Designing a minibinder against a dockerin domain-containing protein

A lysine, its positive charge carried at the end of a long hydrocarbon stem, stands out on a largely helical site of this dockerin domain-containing protein from Verrucomicrobiota. A second lysine and several small or hydrophobic residues share the surface. Every structure and binding effect described here is computed, not measured.

Target sequence: MQRTVLNNSAFHLNSSLCGSSGYPNNTFGWGRLDALAAYNYLLLTGAVSRKTQGGAGTFDINLPLSGEPGVECRSSGGNYMQVYTFDNNVVSGSAAVTSGTGNVSGSPSFSGHTMTVNLTGVTDVQRITVTLTNVTDEFSQVLPPTAVNMNVLIGDVNGNKTVNATDVALVKSQVGHAITGSNFREDVNADGSISSSDVALTKSDVGHGVP

Starting binder, 75 residues: QYTPEEQLIAKQLDIMLVKAEEMYKDDPSDNNKPILDYIKELKSEMENGEITEEFKEDYAIFKAYADEVLAPFLQ

A model of the two together, with the target as the first chain:
Amino acid sequence: MQRTVLNNSAFHLNSSLCGSSGYPNNTFGWGRLDALAAYNYLLLTGAVSRKTQGGAGTFDINLPLSGEPGVECRSSGGNYMQVYTFDNNVVSGSAAVTSGTGNVSGSPSFSGHTMTVNLTGVTDVQRITVTLTNVTDEFSQVLPPTAVNMNVLIGDVNGNKTVNATDVALVKSQVGHAITGSNFREDVNADGSISSSDVALTKSDVGHGVP
Amino acid sequence: QYTPEEQLIAKQLDIMLVKAEEMYKDDPSDNNKPILDYIKELKSEMENGEITEEFKEDYAIFKAYADEVLAPFLQ
């Protein structure tokens, strides 16, 4: 959108536009213009599913922006928080569930480079899509409509899109251990400890899967 | 001591243990160690006479996994 207008406006810019760093193009001419345009537009750089797990702290599951979608494996009563990170300060924007079951709760919030979206009514065993629209940075640059997928598969602690004995064994192996950045997924009910209740919840989900 | 059904489970757990040990020896990944340890725990529970409803549920879960993942190698 904005980048297309810059490119089409035919900025026959001279070498004084020094924005071409990091591109394999030439230093001057059209190649420099394209590099400058790419440098100055708003980008979504990351997405996570964020959950505060009792007194153990707040832990993020990465939601890849390309390739296989991430897997949110923690049970949260249908309520989830997604945090989107951009390359500039964002000041406004909207989000909606455009595929799957769930709704955006309230309005998104903005803090520096991040946009936070709360979801309600999210069901298990699905791929939910949240589409960001009119996300606007402090320079009035607008993100093109951008969809981010999240698999919801409670108990899939190794993220392979199937809940089976491997997940049950992984959760059991962590029972009684303090929650860390490496085992927080095994706190499946997100209550702040890894206990037999997490094993039981995982067992109850064996057989579930997402494509 | 064991019913005929329990005798079958005991034999299946022995087979599952051998296969899980081979799989862990070949690939000592983060997934394979917990699987091996859980099967060892099930075998110990059965040897101690602790054949509870939880044991039966766990056995069913791990037997289904073994049939899906381990069976292509040995049956």

That lysine, target K203, forms salt bridges with E54 and D58 on the binder's third helix, while I61, F62 and Y65 gather around target A165. The binder's second helix lays N31, P34, I35 and Y38 along target residues A165 to S173, and its E41 pairs with target K172. Substitutions are always in the binder, and each variant is compared with the working design, the best so far.

Variant 1. P34M replaces a proline that rests against target A169, L170 and S173. Given this substitution, the model would expect diminished binding. The methionine reaches T166 and L170 instead, and although new polar contacts form with both target lysines, binder N31 loses T166 and I35 loses A165 and T166. The longer side chain probably disturbs the close seating of the second helix. Proline stays.

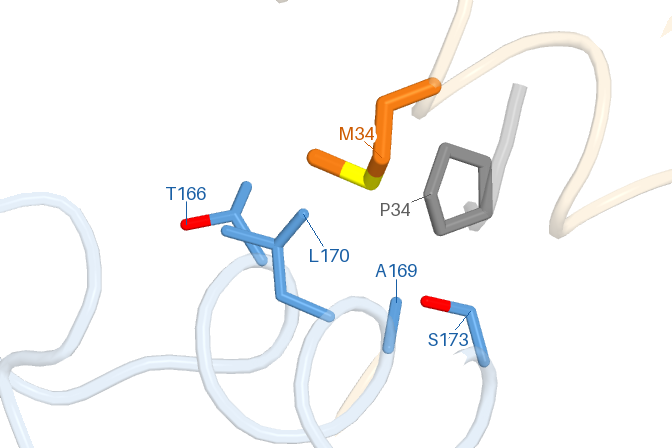
P34M near target T166, A169, L170 and S173, with the old side chain in gray, the new one in orange and target residues in blue. These views use one predicted model apiece and draw its polar contacts as dashes; the text follows the consensus of the predictions, so the two can differ.

Variant 2. D58E/Y65F alters the aspartate paired with target K203 and the tyrosine that touches N164 and A165 and hydrogen-bonds to T166. Predicted affinity stands far below that of the working design. The model cannot place the variant reliably on the target. Lengthening the acid or removing the hydroxyl could be responsible, and neither is kept.

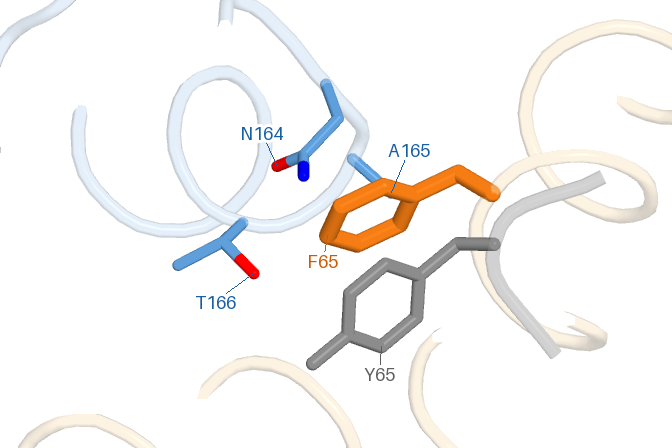
Y65F near target N164, A165 and T166, with the variant overlaid on the earlier pose.

Variant 3. P34A returns to the proline lying on target A169, L170 and S173. In this model, it appears to leave the binder better at binding. Alanine keeps A169 and L170, while binder I35 loses A169 and Y65 loses its hydrogen bond to T166. The contacts do not explain the gain; alanine may steady the helix while remaining small enough to fit. P34A enters the working design.

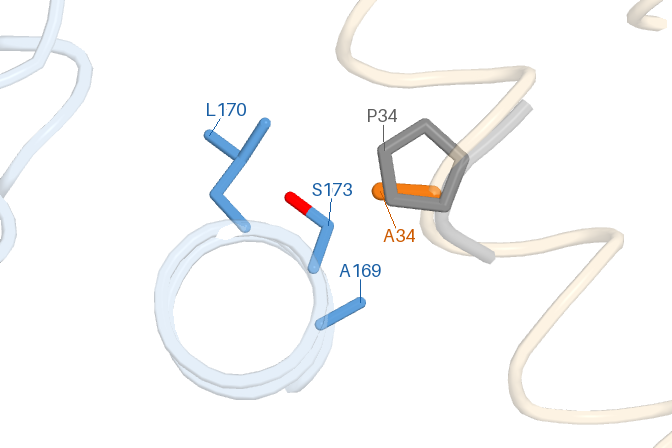
P34A beside target A169, L170 and S173.

Variant 4. A34G removes the methyl group that meets target A169 and L170. The predicted binding outlook is strongly negative. No dependable bound arrangement emerges. Glycine offers no side chain for packing and makes helices more flexible, so both effects may contribute. Alanine stays.

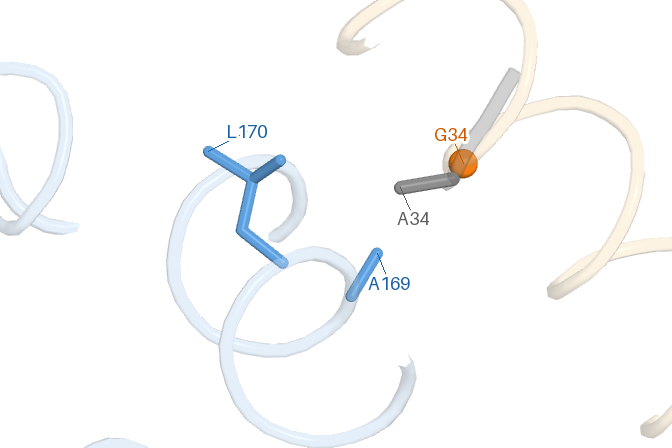
A34G near target A169 and L170, with the variant superimposed on the earlier pose.

Variant 5. I35S/Y38F changes the isoleucine on target A165 and T166 and the tyrosine on V168, A169 and K172. The pair is predicted to weaken binding. Phenylalanine keeps all three partners, but serine only grazes T166 and A169. Binder F62 also loses A169, though Y65 regains its bond to T166. Lost hydrophobic bulk at 35 is a plausible cause, but the missing hydroxyl at 38 may matter too. Both are dropped.

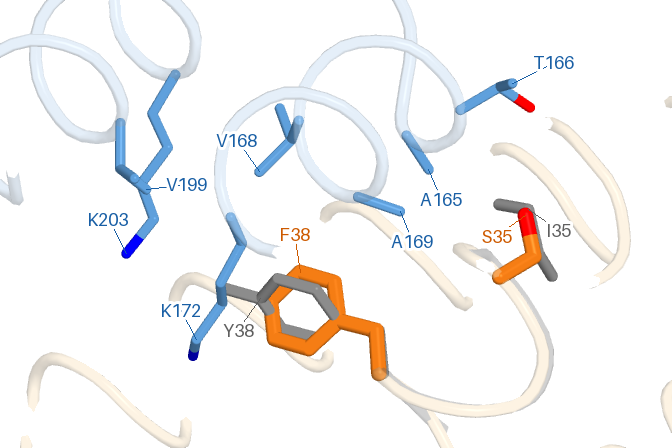
I35S/Y38F with target A165, T166, V168, A169, K172, V199 and K203.

Variant 6. Y38Q acts alone on the ring covering target V168, A169 and K172. The model would expect poorer binding. Glutamine retains A169 and hydrogen-bonds to K172 but gives up V168, and K172 switches its salt bridge from binder E41 to D58. A flexible amide seems a poor substitute for a broad ring over this nonpolar patch. Tyrosine remains.

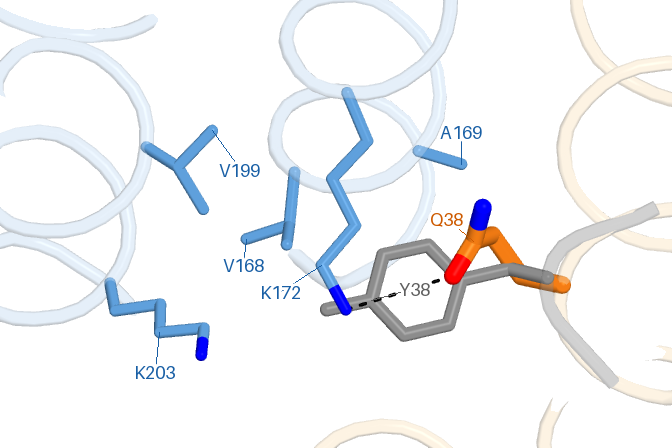
Y38Q with target V168, A169, K172, V199 and K203.

Variant 7. N31E replaces an asparagine that touches target T166. Computed affinity rises above that of the working design. Glutamate keeps T166 and extends to L170, and binder I35 recovers A169. No salt bridge appears, so the benefit may come from the longer stem packing against the target. N31E is carried forward.

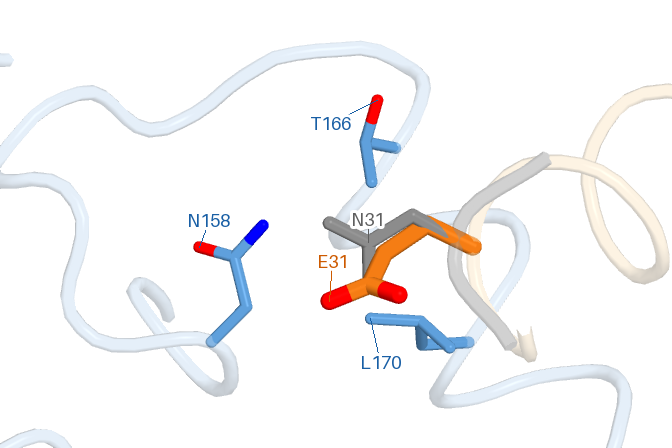
N31E near target N158, T166 and L170.

Variant 8. E57D shortens a glutamate that only brushes target K203. In this model, the binder appears about as good at binding as before. Aspartate makes no lasting contact, which suggests that the original touch contributes little. The working design keeps E57.

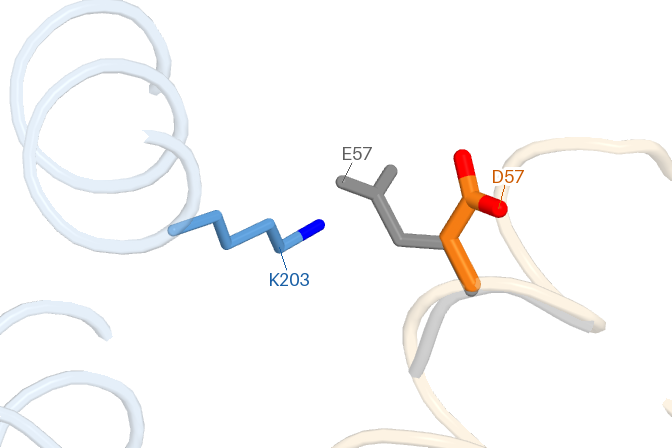
E57D near target K203.

Variant 9. A34G/D58W changes the alanine on target A169 and L170 and the aspartate bridging to K203. The computed outlook for binding is very unfavorable. The model finds no convincing complex. Tryptophan cannot form the salt bridge, but A34G alone has the same result, so tryptophan's own effect is unknown. Neither is retained.

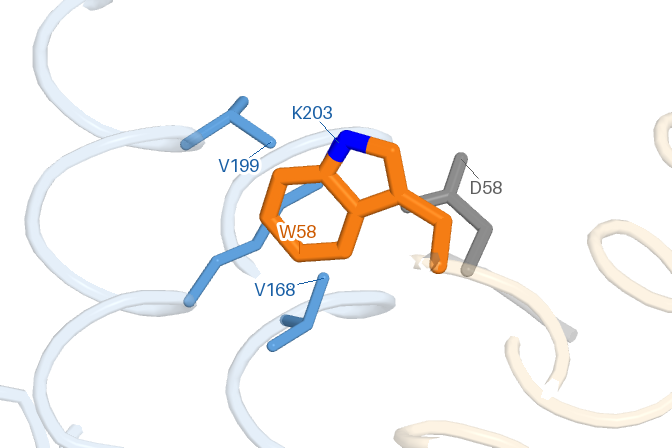
D58W near target V168, V199 and K203, with the variant laid over the earlier pose.

Variant 10. E54N/F62Y alters the other acid paired with target K203 and the phenylalanine now lying on A165, V168 and A169. Together they greatly weaken predicted binding. Asparagine offers K203 only a hydrogen bond. The new tyrosine packs against A165 and A169 and hydrogen-bonds to their backbone, but both it and binder Y38 lose V168. The lost charge, a hydroxyl crowding the nonpolar patch, or both may outweigh the new bonds. The pair is discarded.

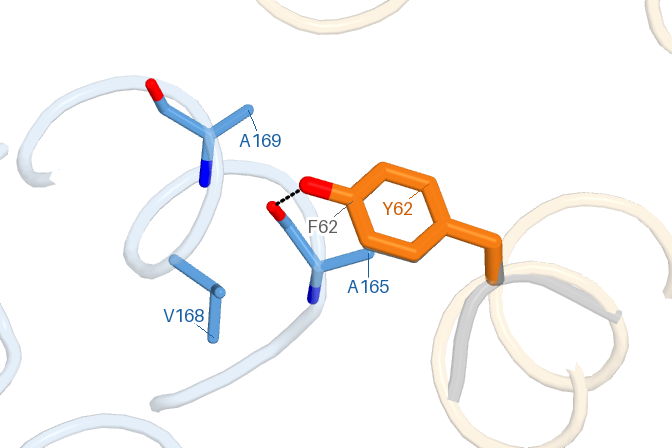
F62Y against target A165, V168 and A169.

Variant 11. E47D/Y65H changes a glutamate with no stable target contact and a tyrosine that now touches only A165. Given these substitutions, the model would expect improved binding. Aspartate also stays clear of the target, and histidine keeps A165. The smaller ring may fit more comfortably, but the contacts do not explain the gain, and neither substitution is tested alone. Both join the working design.

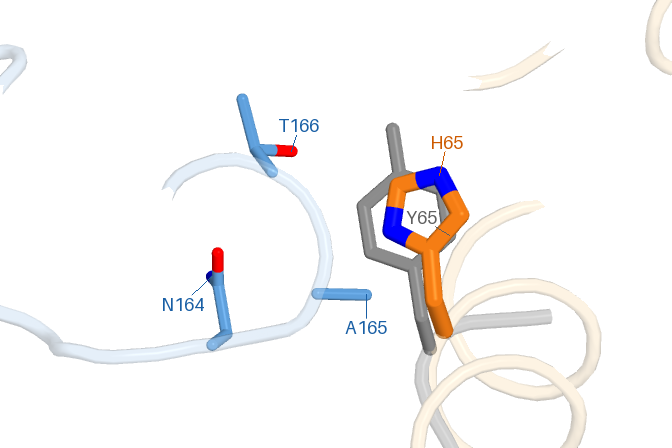
Y65H near target N164, A165 and T166.

Variant 12. E57D/D58E swaps two neighboring acids, the first skimming target K203 and the second forming a salt bridge with it. Predicted affinity falls below that of the working design. D57 loses touch, while E58 keeps the bridge and adds packing on K203. Since E57D alone is roughly neutral in variant 8, the longer acid at 58 is the likelier cause, perhaps through a less favorable geometry. The swap is not kept.

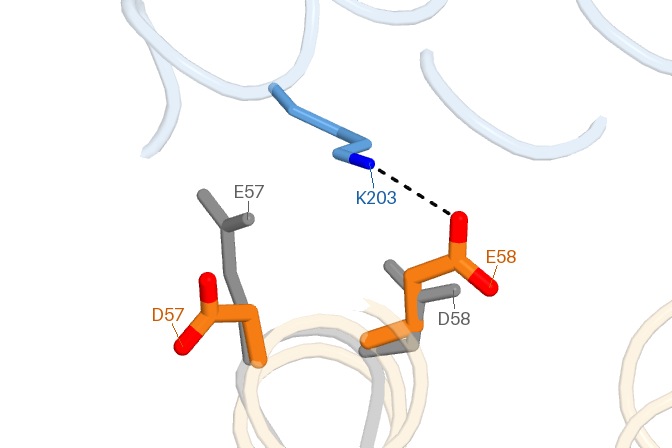
E57D/D58E beside target K203.

Variant 13. E45K reverses a charge on the second helix, at a position with no sustained target contact. In this model, it leaves the binder no better or worse at binding. Lysine likewise makes no steady contact, probably lying too far away to matter. E45 stays.

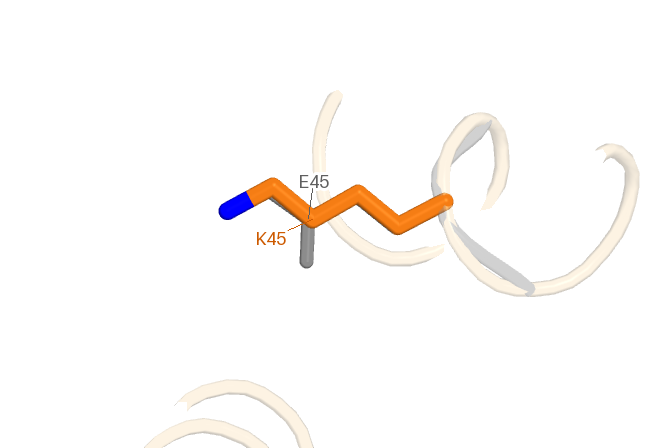
E45K, with no target residue close enough to be drawn.

Variant 14. I61Y/F62M replaces the isoleucine on target A165, K203 and V206 and the phenylalanine on A165, V168 and A169. The modelled binding outlook is sharply negative. Tyrosine keeps K203 and V206 and bonds to the K203 backbone, and binder H65 gains V206. However, positions 61, 62 and 35 all lose A165, methionine holds no target residue, and I35 also leaves A169. Binder E31 loses a hydrogen bond to N158 that the working design has by now. The bulky tyrosine may pry the surfaces apart, though methionine could share the blame. Both are set aside.

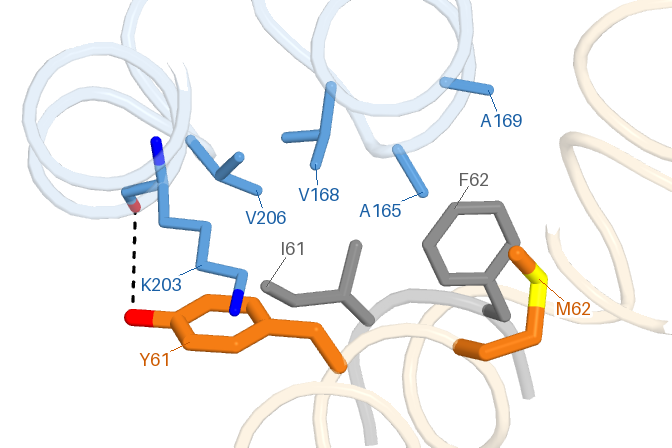
I61Y/F62M with target A165, V168, A169, K203 and V206.

Variant 15. F62L changes only the ring on target A165, V168 and A169. It leaves predicted binding about as it is. Leucine makes just a glancing contact with A165, so the ring's contacts appear less important than they look. The working design keeps F62.

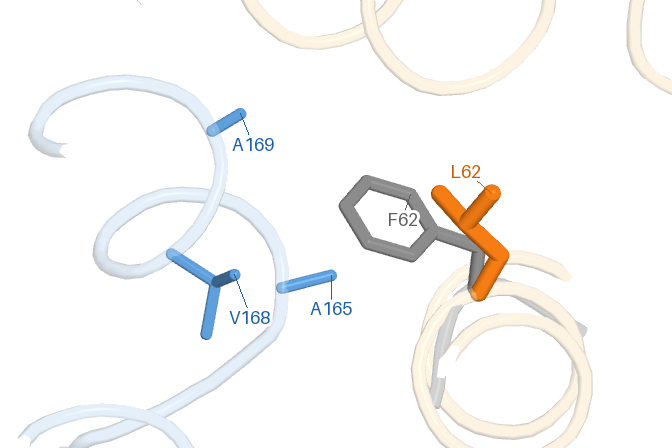
F62L near target A165, V168 and A169.

The best design overall is variant 11, which carries N31E/P34A/E47D/Y65H. It is predicted to bind far better than the starting design, and the model is confident in its interface.

Final sequence: QYTPEEQLIAKQLDIMLVKAEEMYKDDPSDENKAILDYIKELKSEMDNGEITEEFKEDYAIFKAHADEVLAPFLQ

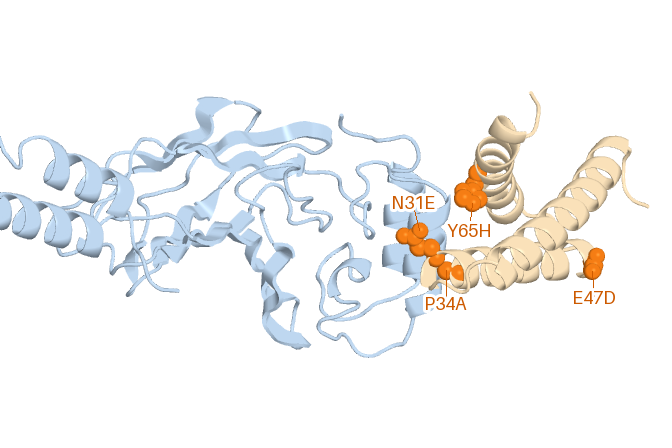
The final complex, with the target in pale blue, the binder in pale orange and side chains that differ from the start as orange spheres.

The predictions favor close nonpolar packing over target A165, V168, A169 and L170, with acids to meet the lysines. On the binder's second helix, that means a glutamate at 31 reaching N158, T166 and L170, a small alanine at 34, a hydrophobic isoleucine at 35 and an aromatic ring at 38, with E41 facing K172. On the third helix, the favored design holds K203 with E54 and the shorter D58, and sets I61 against A165, K203 and V206. Position 62 accepts phenylalanine or leucine, while histidine at 65 is supported only together with E47D.

The predictions argue against glycine or methionine at 34 and glutamine at 38. Serine at 35, asparagine at 54, glutamate at 58, tyrosine at 61 or 62 and methionine at 62 also warrant caution, though each is seen only in a pair. Extra hydrogen bonds do not rescue the variants that give up nonpolar packing.